# Reshaping a minibinder against a Streptomyces ArsR-family regulator

An exposed methionine, flanked on its helix by histidines, marked the binding site on this target, a bacterial regulatory protein of the ArsR family from Streptomyces. All structures and binding effects here were computed rather than measured, so they may be mistaken.

Target sequence: MSEASVPTGDELLKILSALGNPHRLRVVAALAEGRNYVSALAREIGMGRPLLHMHLQRLEAAGLVTGSLELSESGKAMKYYELVDFSYTLTPGLVAALAPTLPRDEKPKGPGTEPPPTAARDTSAPAGPEADEADGRQHQTTVKESSG

Starting 68-residue minibinder: QSEEERIFFRKARRWFRENGISIEAFYKFRRYFEENGDDYLATFTAGGKTYRFSDFYKNKDFVDFVLQ

Modelled complex:
């Protein structure tokens, strides 16, 4: 029997952060049915591809999924994702045992005393966004009407 | 979904601006999702610079910013 997977405090925090989001739980559930690539997962879950890419990166960084590159017949480098075979048991006892090993969450203060001049954004010719309208046909004119 | 995607692109556009990446690059980044979002190694060029689409996924600051 392989050694039980007992995370360190840092690993536990990464895992909980990665799974503490309903979108990422749905990604895990979809991958439990088999490896897949991004566009297929997006369609299965009903999530836009941009967000799915970000969530997959978060899961991969936590070690919960792995990716591999395979060439499609058209020569695209498709990244397939699959679940790592993980199994964790979360109990109050585990958390209590790991708490002394948790990193301190110390946000570094900015070194400068002057805040960024966010309010000093350009007051000359603010470029009124009429360029948005004149320039951007918002590219969607007849696209879907997902509920929103 | 659609609203979440709109929020994502609004944040991505802001991140590009704050990091000195041109509006042309943003529009090409967005177009990539509409046309070729499965090519992990795809690149695009804007303003004489070449960007790899996947390098944004690997950028922790970007990912954190757009997922806030």
């Amino acid at each position: 029997m392989s050694e039980a997977s007992v995370p360190t405090g840092d690993e536990l925090l990464k895992i909980l952060s990665a799974l503490g989001n309903p979108h990422r739980l749905r990604v895990v559930a979809a991958l439990a049915e088999g490896r897949n690539y991004v566009s297929a997962l997006a369609r299965e879950i009903g999530m836009g591809r941009p967000l799915l890419h970000m969530h997959l990166q978060r899961l991969e960084a936590a070690g919960l999924v792995t990716g591999s590159l395979e060439l499609s017949e058209s020569g695209k480098a498709m990244k397939y994702y699959e679940l790592v075979d993980f199994s964790y048991t979360l109990t109050p006892g585990l958390v209590a045992a790991l708490a002394p090993t948790l990193p301190r969450d110390e946000k570094p203060k900015g070194p400068g005393t002057e805040p960024p001049p966010t309010a000093a954004r350009d007051t000359s010719a603010p470029a009124g966004p009429e360029a948005d309208e004149a320039d951007g046909r918002q590219h969607q004119t007849t696209v879907k009407e997902s509920s929103g | 979904q659609s609203e979440e995607e709109r929020i994502f692109f609004r944040k991505a556009r802001r991140w590009f601006r704050e990091n000195g990446i041109s509006i042309e690059a943003f529009y090409k980044f967005r177009r990539y999702f509409e046309e070729n979002g499965d090519d992990y190694l795809a690149t695009f060029t804007a303003g004489g610079k070449t960007y790899r689409f996947s390098d944004f996924y690997k950028n922790k600051d970007f990912v954190d910013f757009v997922l806030q």

That methionine, Met54, lay against the binder's Phe8, Tyr57 and fourth helix. Nearby, a binder loop spanning positions 37 to 41 ran past the target's Ser39 and along its strand from Lys76 to Lys79. Each round made one substitution in the template, meaning the best binder design up to that point.

## Round 1: D39R

The binder's loop residue Asp39 rested against target Lys76 and hydrogen-bonded to the backbone of target Ala77. With D39R, the binder likely ranked far below the template, which was retained. The variant could not be placed reliably, so its contacts were unknown. Arginine plausibly disrupted the hydrogen bond and put like charge beside the lysine.

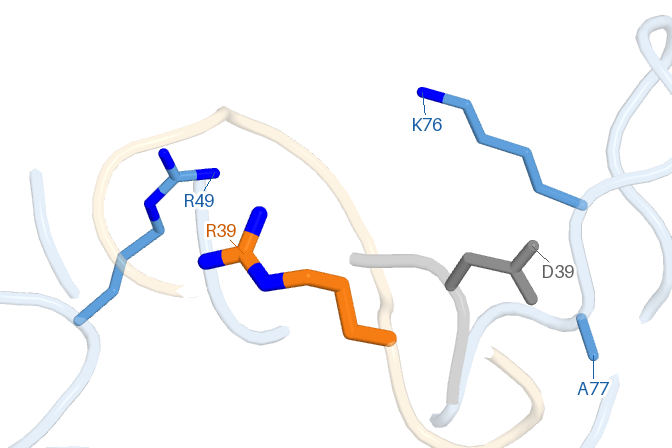
D39R overlaid on the earlier pose, with the old side chain gray, the new one orange, and target Arg49, Lys76 and Ala77 blue. In every panel, a dashed line is a polar contact in that particular model; the description keeps to bonds found in a majority of the models.

## Round 2: N36D

Asn36, in the same loop, only grazed the target's Arg49 and Lys76. N36D left the design a stronger predicted binder, and it became the template. Asp36 settled against Lys76 in a salt bridge, while a shift in pose brought binder Glu4 against target Leu51. A negative charge probably suited this basic patch better than a neutral amide.

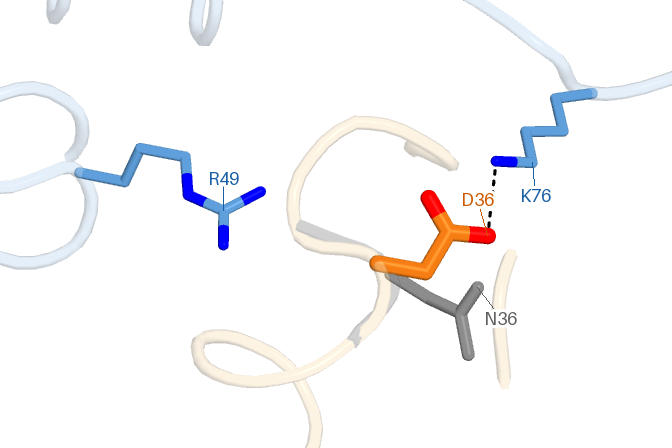
N36D beside target Arg49 and Lys76.

## Round 3: I23D

Ile23, in the binder's second helix, had no lasting contact with the target. Relative to the template, I23D gave an equivalent binder in the predictions and was not kept. Aspartate found no partner either, which may explain why so different a side chain mattered so little.

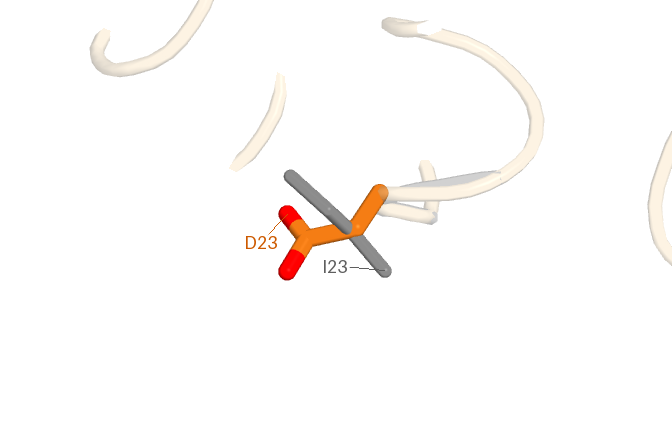
I23D, with no target residue near enough to show.

## Round 4: G37D

The backbone of the binder's loop residue Gly37 hydrogen-bonded to target His53. With G37D, the binder likely ranked above the template, and the substitution was carried forward. Asp37 formed a salt bridge with target Lys76, and its backbone, like that of binder Tyr32, now bonded to target Arg49. In exchange, binder Asp36 gave up its salt bridge and binder Phe33 left target His53. The benefit may have come from reseating the loop as well as from the added charge.

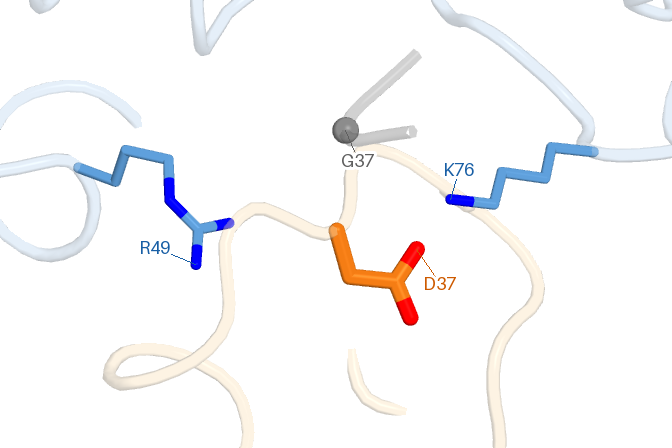
G37D with target Arg49 and Lys76.

## Round 5: E18A

Glu18, in the binder's first helix, brushed target Gln140. E18A left predicted binding about as good as before, and the template stood. Ala18 made no persistent contact, though binder Phe65 met target Pro111. The glutamate had apparently contributed little.

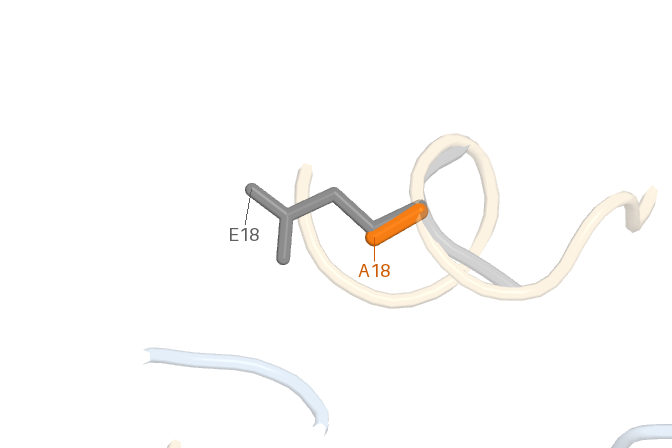
E18A, with no target residue in range.

## Round 6: D38L

The binder's loop residue Asp38 nestled against target Tyr37, Ser39 and Met78, hydrogen-bonding to both the side chain and backbone of the serine. Relative to the template, D38L made a poorer predicted binder and was dropped. Leu38 touched only target Arg49, and the loop rearranged: binder Glu35 and Asp36 gained polar contacts while Tyr32 and Asp37 lost theirs. Leucine's side chain cannot accept hydrogen bonds, so the loop probably lost an anchor.

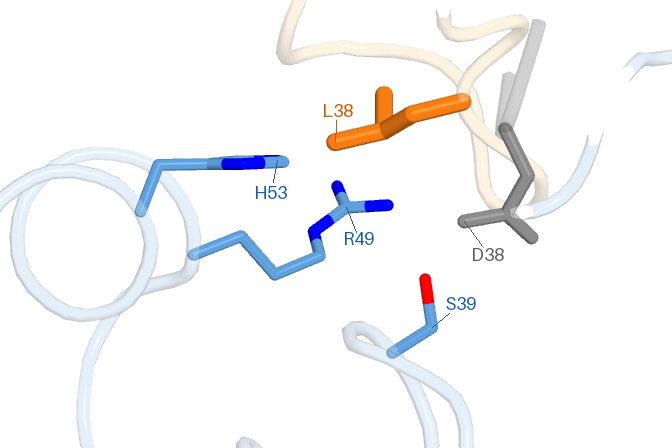
D38L among target Ser39, Arg49 and His53.

## Round 7: F62G

Phe62, in the binder's fourth helix, pressed on target Met54. With F62G, the binder likely ranked far below the template, so phenylalanine stayed. Gly62 made no stable contact. Binder Phe8 also lost target Leu51, and the backbone bonds from binder Tyr32 and Asp37 to target Arg49 disappeared, although binder Lys58 reached target Gln57. Glycine presumably left a hole beside the methionine and may have loosened the helix.

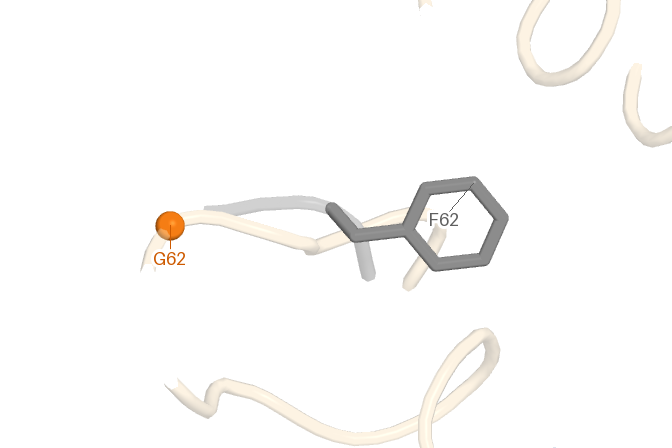
F62G, with no target residue close enough to draw.

## Round 8: E18Q

Binder Glu18 still lay at the edge of contact with target Gln140. E18Q left an equally good binder by prediction and was not adopted. Glutamine, like alanine, held no steady contact, suggesting that charge here was dispensable.

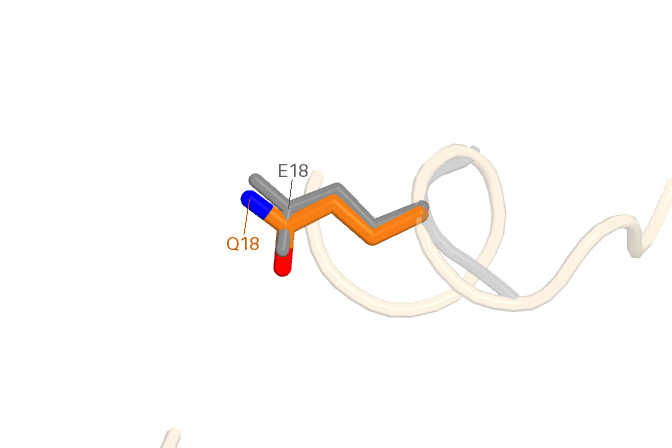
E18Q, with no target residue nearby.

## Round 9: F33Y

Phe33, in the binder's second helix, lay against target Arg49 and Pro50, with a hydrogen bond from its backbone to the arginine. Relative to the template, F33Y gave poorer computed binding and was set aside. Tyr33 touched both residues and target His53 too, but lost the backbone bond. Making room for the hydroxyl may have displaced the main chain.

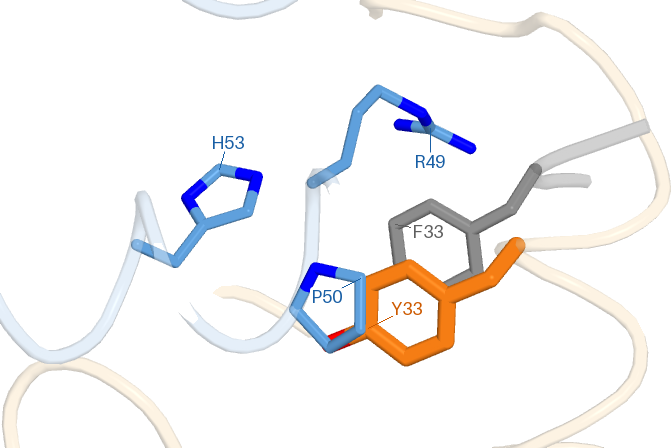
F33Y against target Arg49, Pro50 and His53.

## Round 10: F62L

The ring of binder Phe62 covered part of target Met54. With F62L, the binder likely ranked below the template, which remained in place. Leu62 scarcely reached the methionine, and a new salt bridge between binder Asp38 and target Arg49 did not make up the difference. Taken with the glycine result, this suggested that the position needed bulk as well as hydrophobicity.

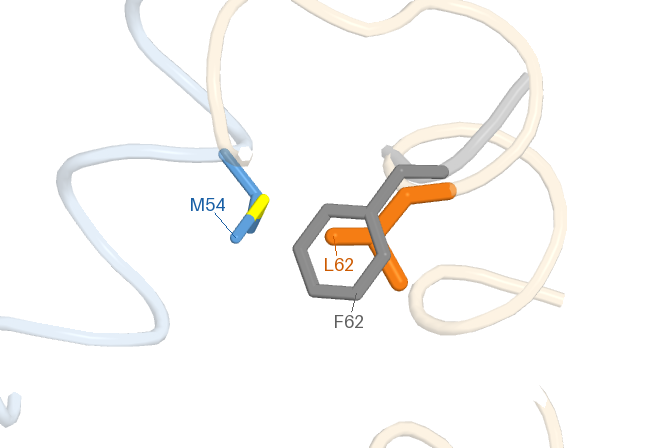
F62L beside target Met54.

## Round 11: Y40V

The binder's loop residue Tyr40 lay across target Leu69 and Lys79, hydrogen-bonded to that lysine, and paired backbone to backbone with target Ala77. Y40V left a weaker predicted binder and was discarded. Val40 kept the backbone pairing and touched Ala77 and Lys79, but lost Leu69 and the bond to the lysine. The branched side chain was perhaps too short to span this surface.

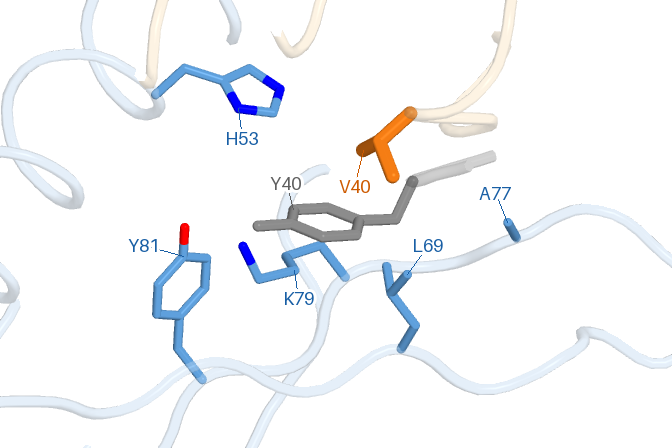
Y40V with target His53, Leu69, Ala77, Lys79 and Tyr81.

## Round 12: L67F

Leu67, in the binder's fourth helix, sat among target Met54, His55 and Arg58. Relative to the template, L67F made a poorer modelled binder, so leucine was retained. Phe67 met the same residues, while binder Val63 lost target Gln57 and binder Phe33 regained target His53. These contacts gave no clear explanation, though the larger ring may have fitted less well.

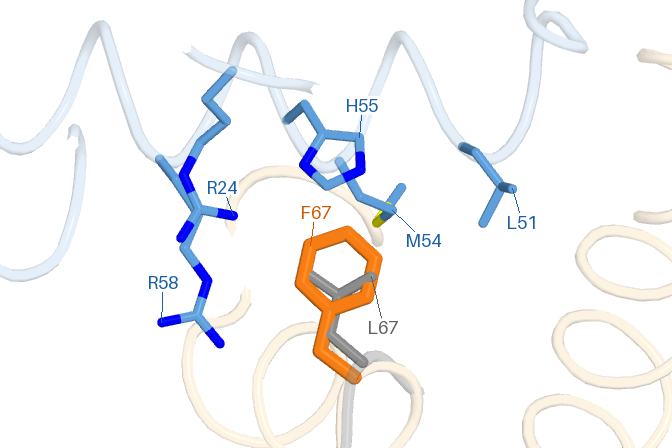
L67F among target Arg24, Leu51, Met54, His55 and Arg58.

## Round 13: Y40E

Binder Tyr40 spanned target Leu69 and Lys79, bonding to the lysine and to the backbone of target Ala77. With Y40E, the binder likely ranked alongside the template, which was unchanged. Glu40 touched all of these residues and kept the backbone pairing. Like valine, it lacked the bond to Lys79, so reaching Leu69 seemed more important than that bond or an aromatic ring.

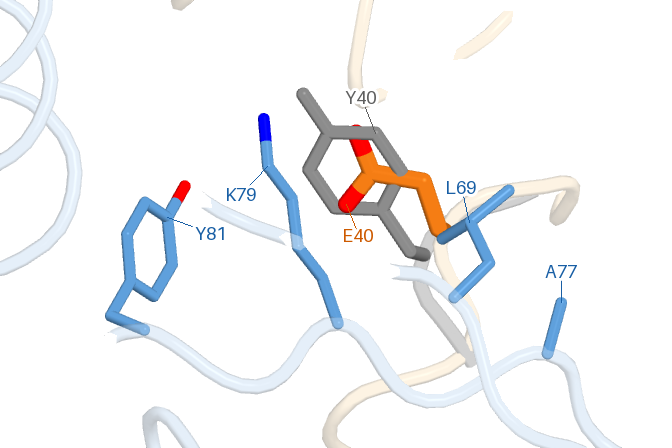
Y40E with target Leu69, Ala77, Lys79 and Tyr81.

## Round 14: K60R

Lys60, in the binder's fourth helix, had no regular partner on the target. K60R left expected binding about equal and was not kept. Arg60 skimmed target Glu114, and binder Glu4 came against target His23. Exchanging positive residues at the periphery apparently changed little.

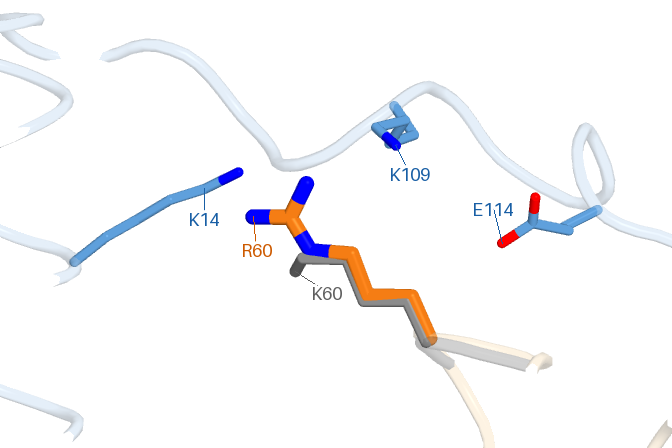
K60R near target Lys14, Lys109 and Glu114.

## Round 15: Y57V

Tyr57, in the binder's third helix, leaned on target His53 and Met54. Relative to the template, Y57V made a better predicted binder, which became the new template. Val57 kept both contacts, while binder Leu41 reached target Leu69 and binder Phe53 reached target His53. The smaller side chain probably let neighbouring parts of the binder settle closer.

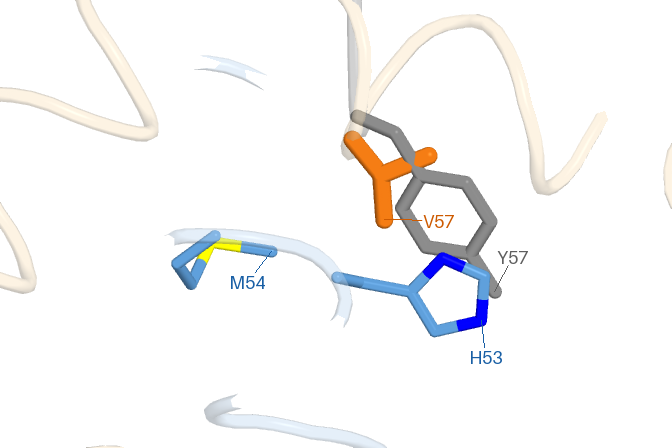
Y57V against target His53 and Met54.

## Round 16: E18Q

In the new template, binder Glu18 made no consistent target contact. With E18Q, the binder likely ranked level with the template, and glutamate stayed. Gln18 was also unengaged, as expected for a position outside the interface.

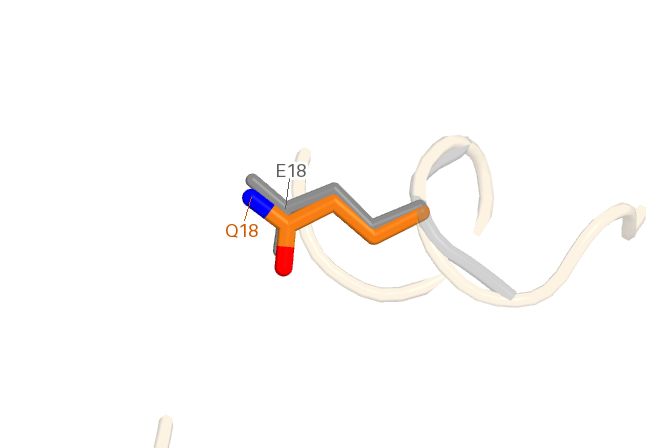
E18Q, with no target residue within drawing distance.

## Round 17: K49Q

Lys49, in the binder's second strand, had no firm contact with the target. K49Q left an equally good computed binder and was passed over. Gln49 formed none either, so this charge seemed unimportant.

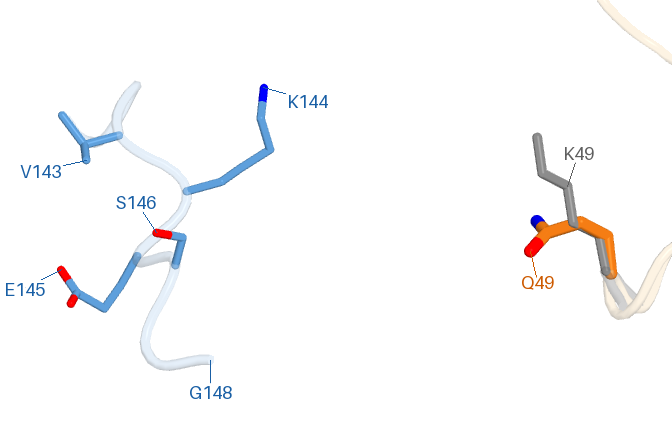
K49Q with target Val143, Lys144, Glu145, Ser146 and Gly148.

## Round 18: D61N

Asp61, in the binder's fourth helix, did not steadily engage the target. Relative to the template, D61N gave an equivalent predicted binder and was not carried forward. Asn61 hydrogen-bonded to target Thr113 and to the backbone of target Glu114, resting against the latter. These residues belonged to a tail whose sequence suggested flexibility, and the cost of ordering it may have offset the new bonds.

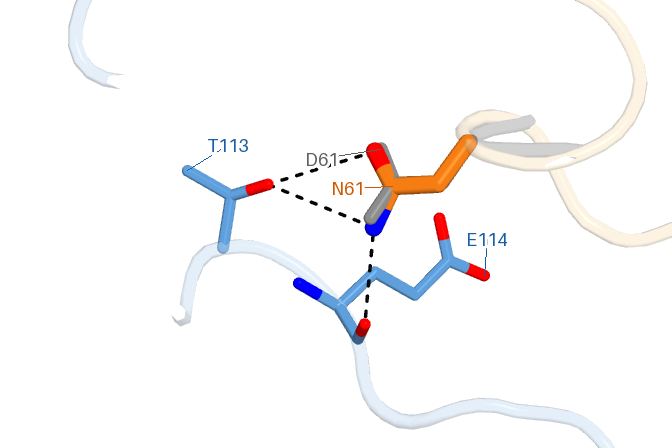
D61N beside target Thr113 and Glu114.

## Round 19: D55Q

Asp55, in the binder's third helix, touched target Gln140. With D55Q, the binder likely ranked alongside the template, which was kept. Gln55 lost that contact, again suggesting that the target's tail contributed little.

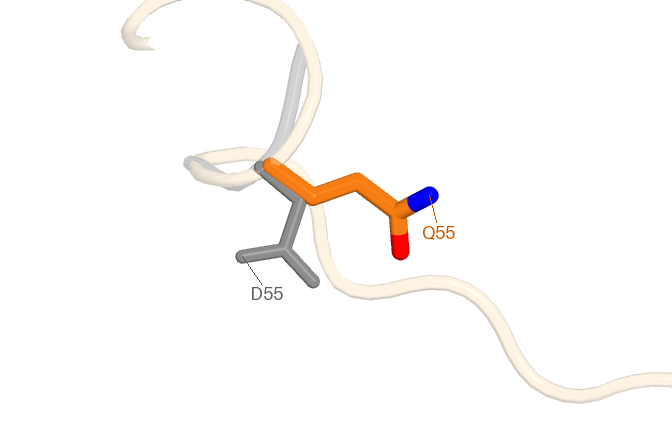
D55Q, with no target residue close enough to appear.

## The final design: N36D+G37D+Y57V

The best design overall carried N36D+G37D+Y57V. It was predicted to bind far better than the starting design, and its interface was modelled with confidence.

Final sequence: QSEEERIFFRKARRWFRENGISIEAFYKFRRYFEEDDDDYLATFTAGGKTYRFSDFVKNKDFVDFVLQ

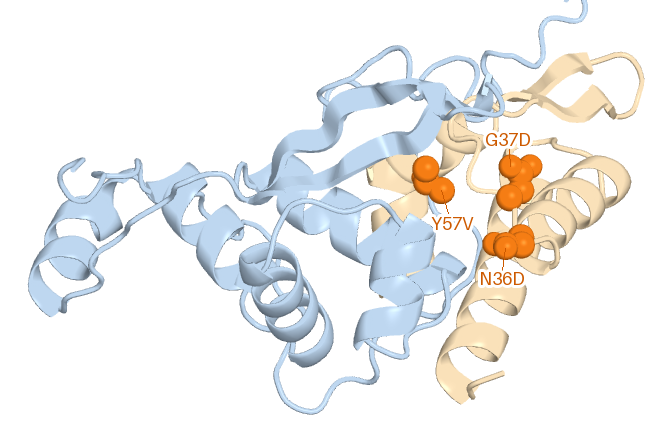
The final complex, with the target pale blue, the binder pale orange and the side chains of N36D+G37D+Y57V as orange spheres.

## What the predictions favored

Around target Met54, the predictions favored hydrophobic side chains of well-matched size. On the binder, phenylalanine did better than leucine or glycine at 62, yet leucine did better than phenylalanine at 67, and valine better than tyrosine at 57. Against target Arg49 and Pro50, binder position 33 preferred phenylalanine to tyrosine. The binder's Phe8, Phe9, Val63 and Val66 extended this surface, and its Asp64 paired with target Arg58, but none of these was varied.

Near target Arg49 and Lys76, the predictions favored an acidic binder loop, with aspartate at positions 36 to 39. The salt bridges from Asp36 and Asp37 did not persist in the final model, so overall charge and loop shape probably mattered more than any single ion pair. Binder Asp38 bonded to target Ser39, and binder Asp39 to the backbone of target Ala77. Binder position 40 accepted tyrosine or glutamate, both long enough to reach target Leu69.

Substitutions at binder positions 18, 23, 49, 55, 60 and 61 made little predicted difference, even when they added contacts with the target's tail. The choices to avoid were leucine at 38, valine at 40, poorly sized residues against the target's helix and, above all, arginine at 39 or glycine at 62.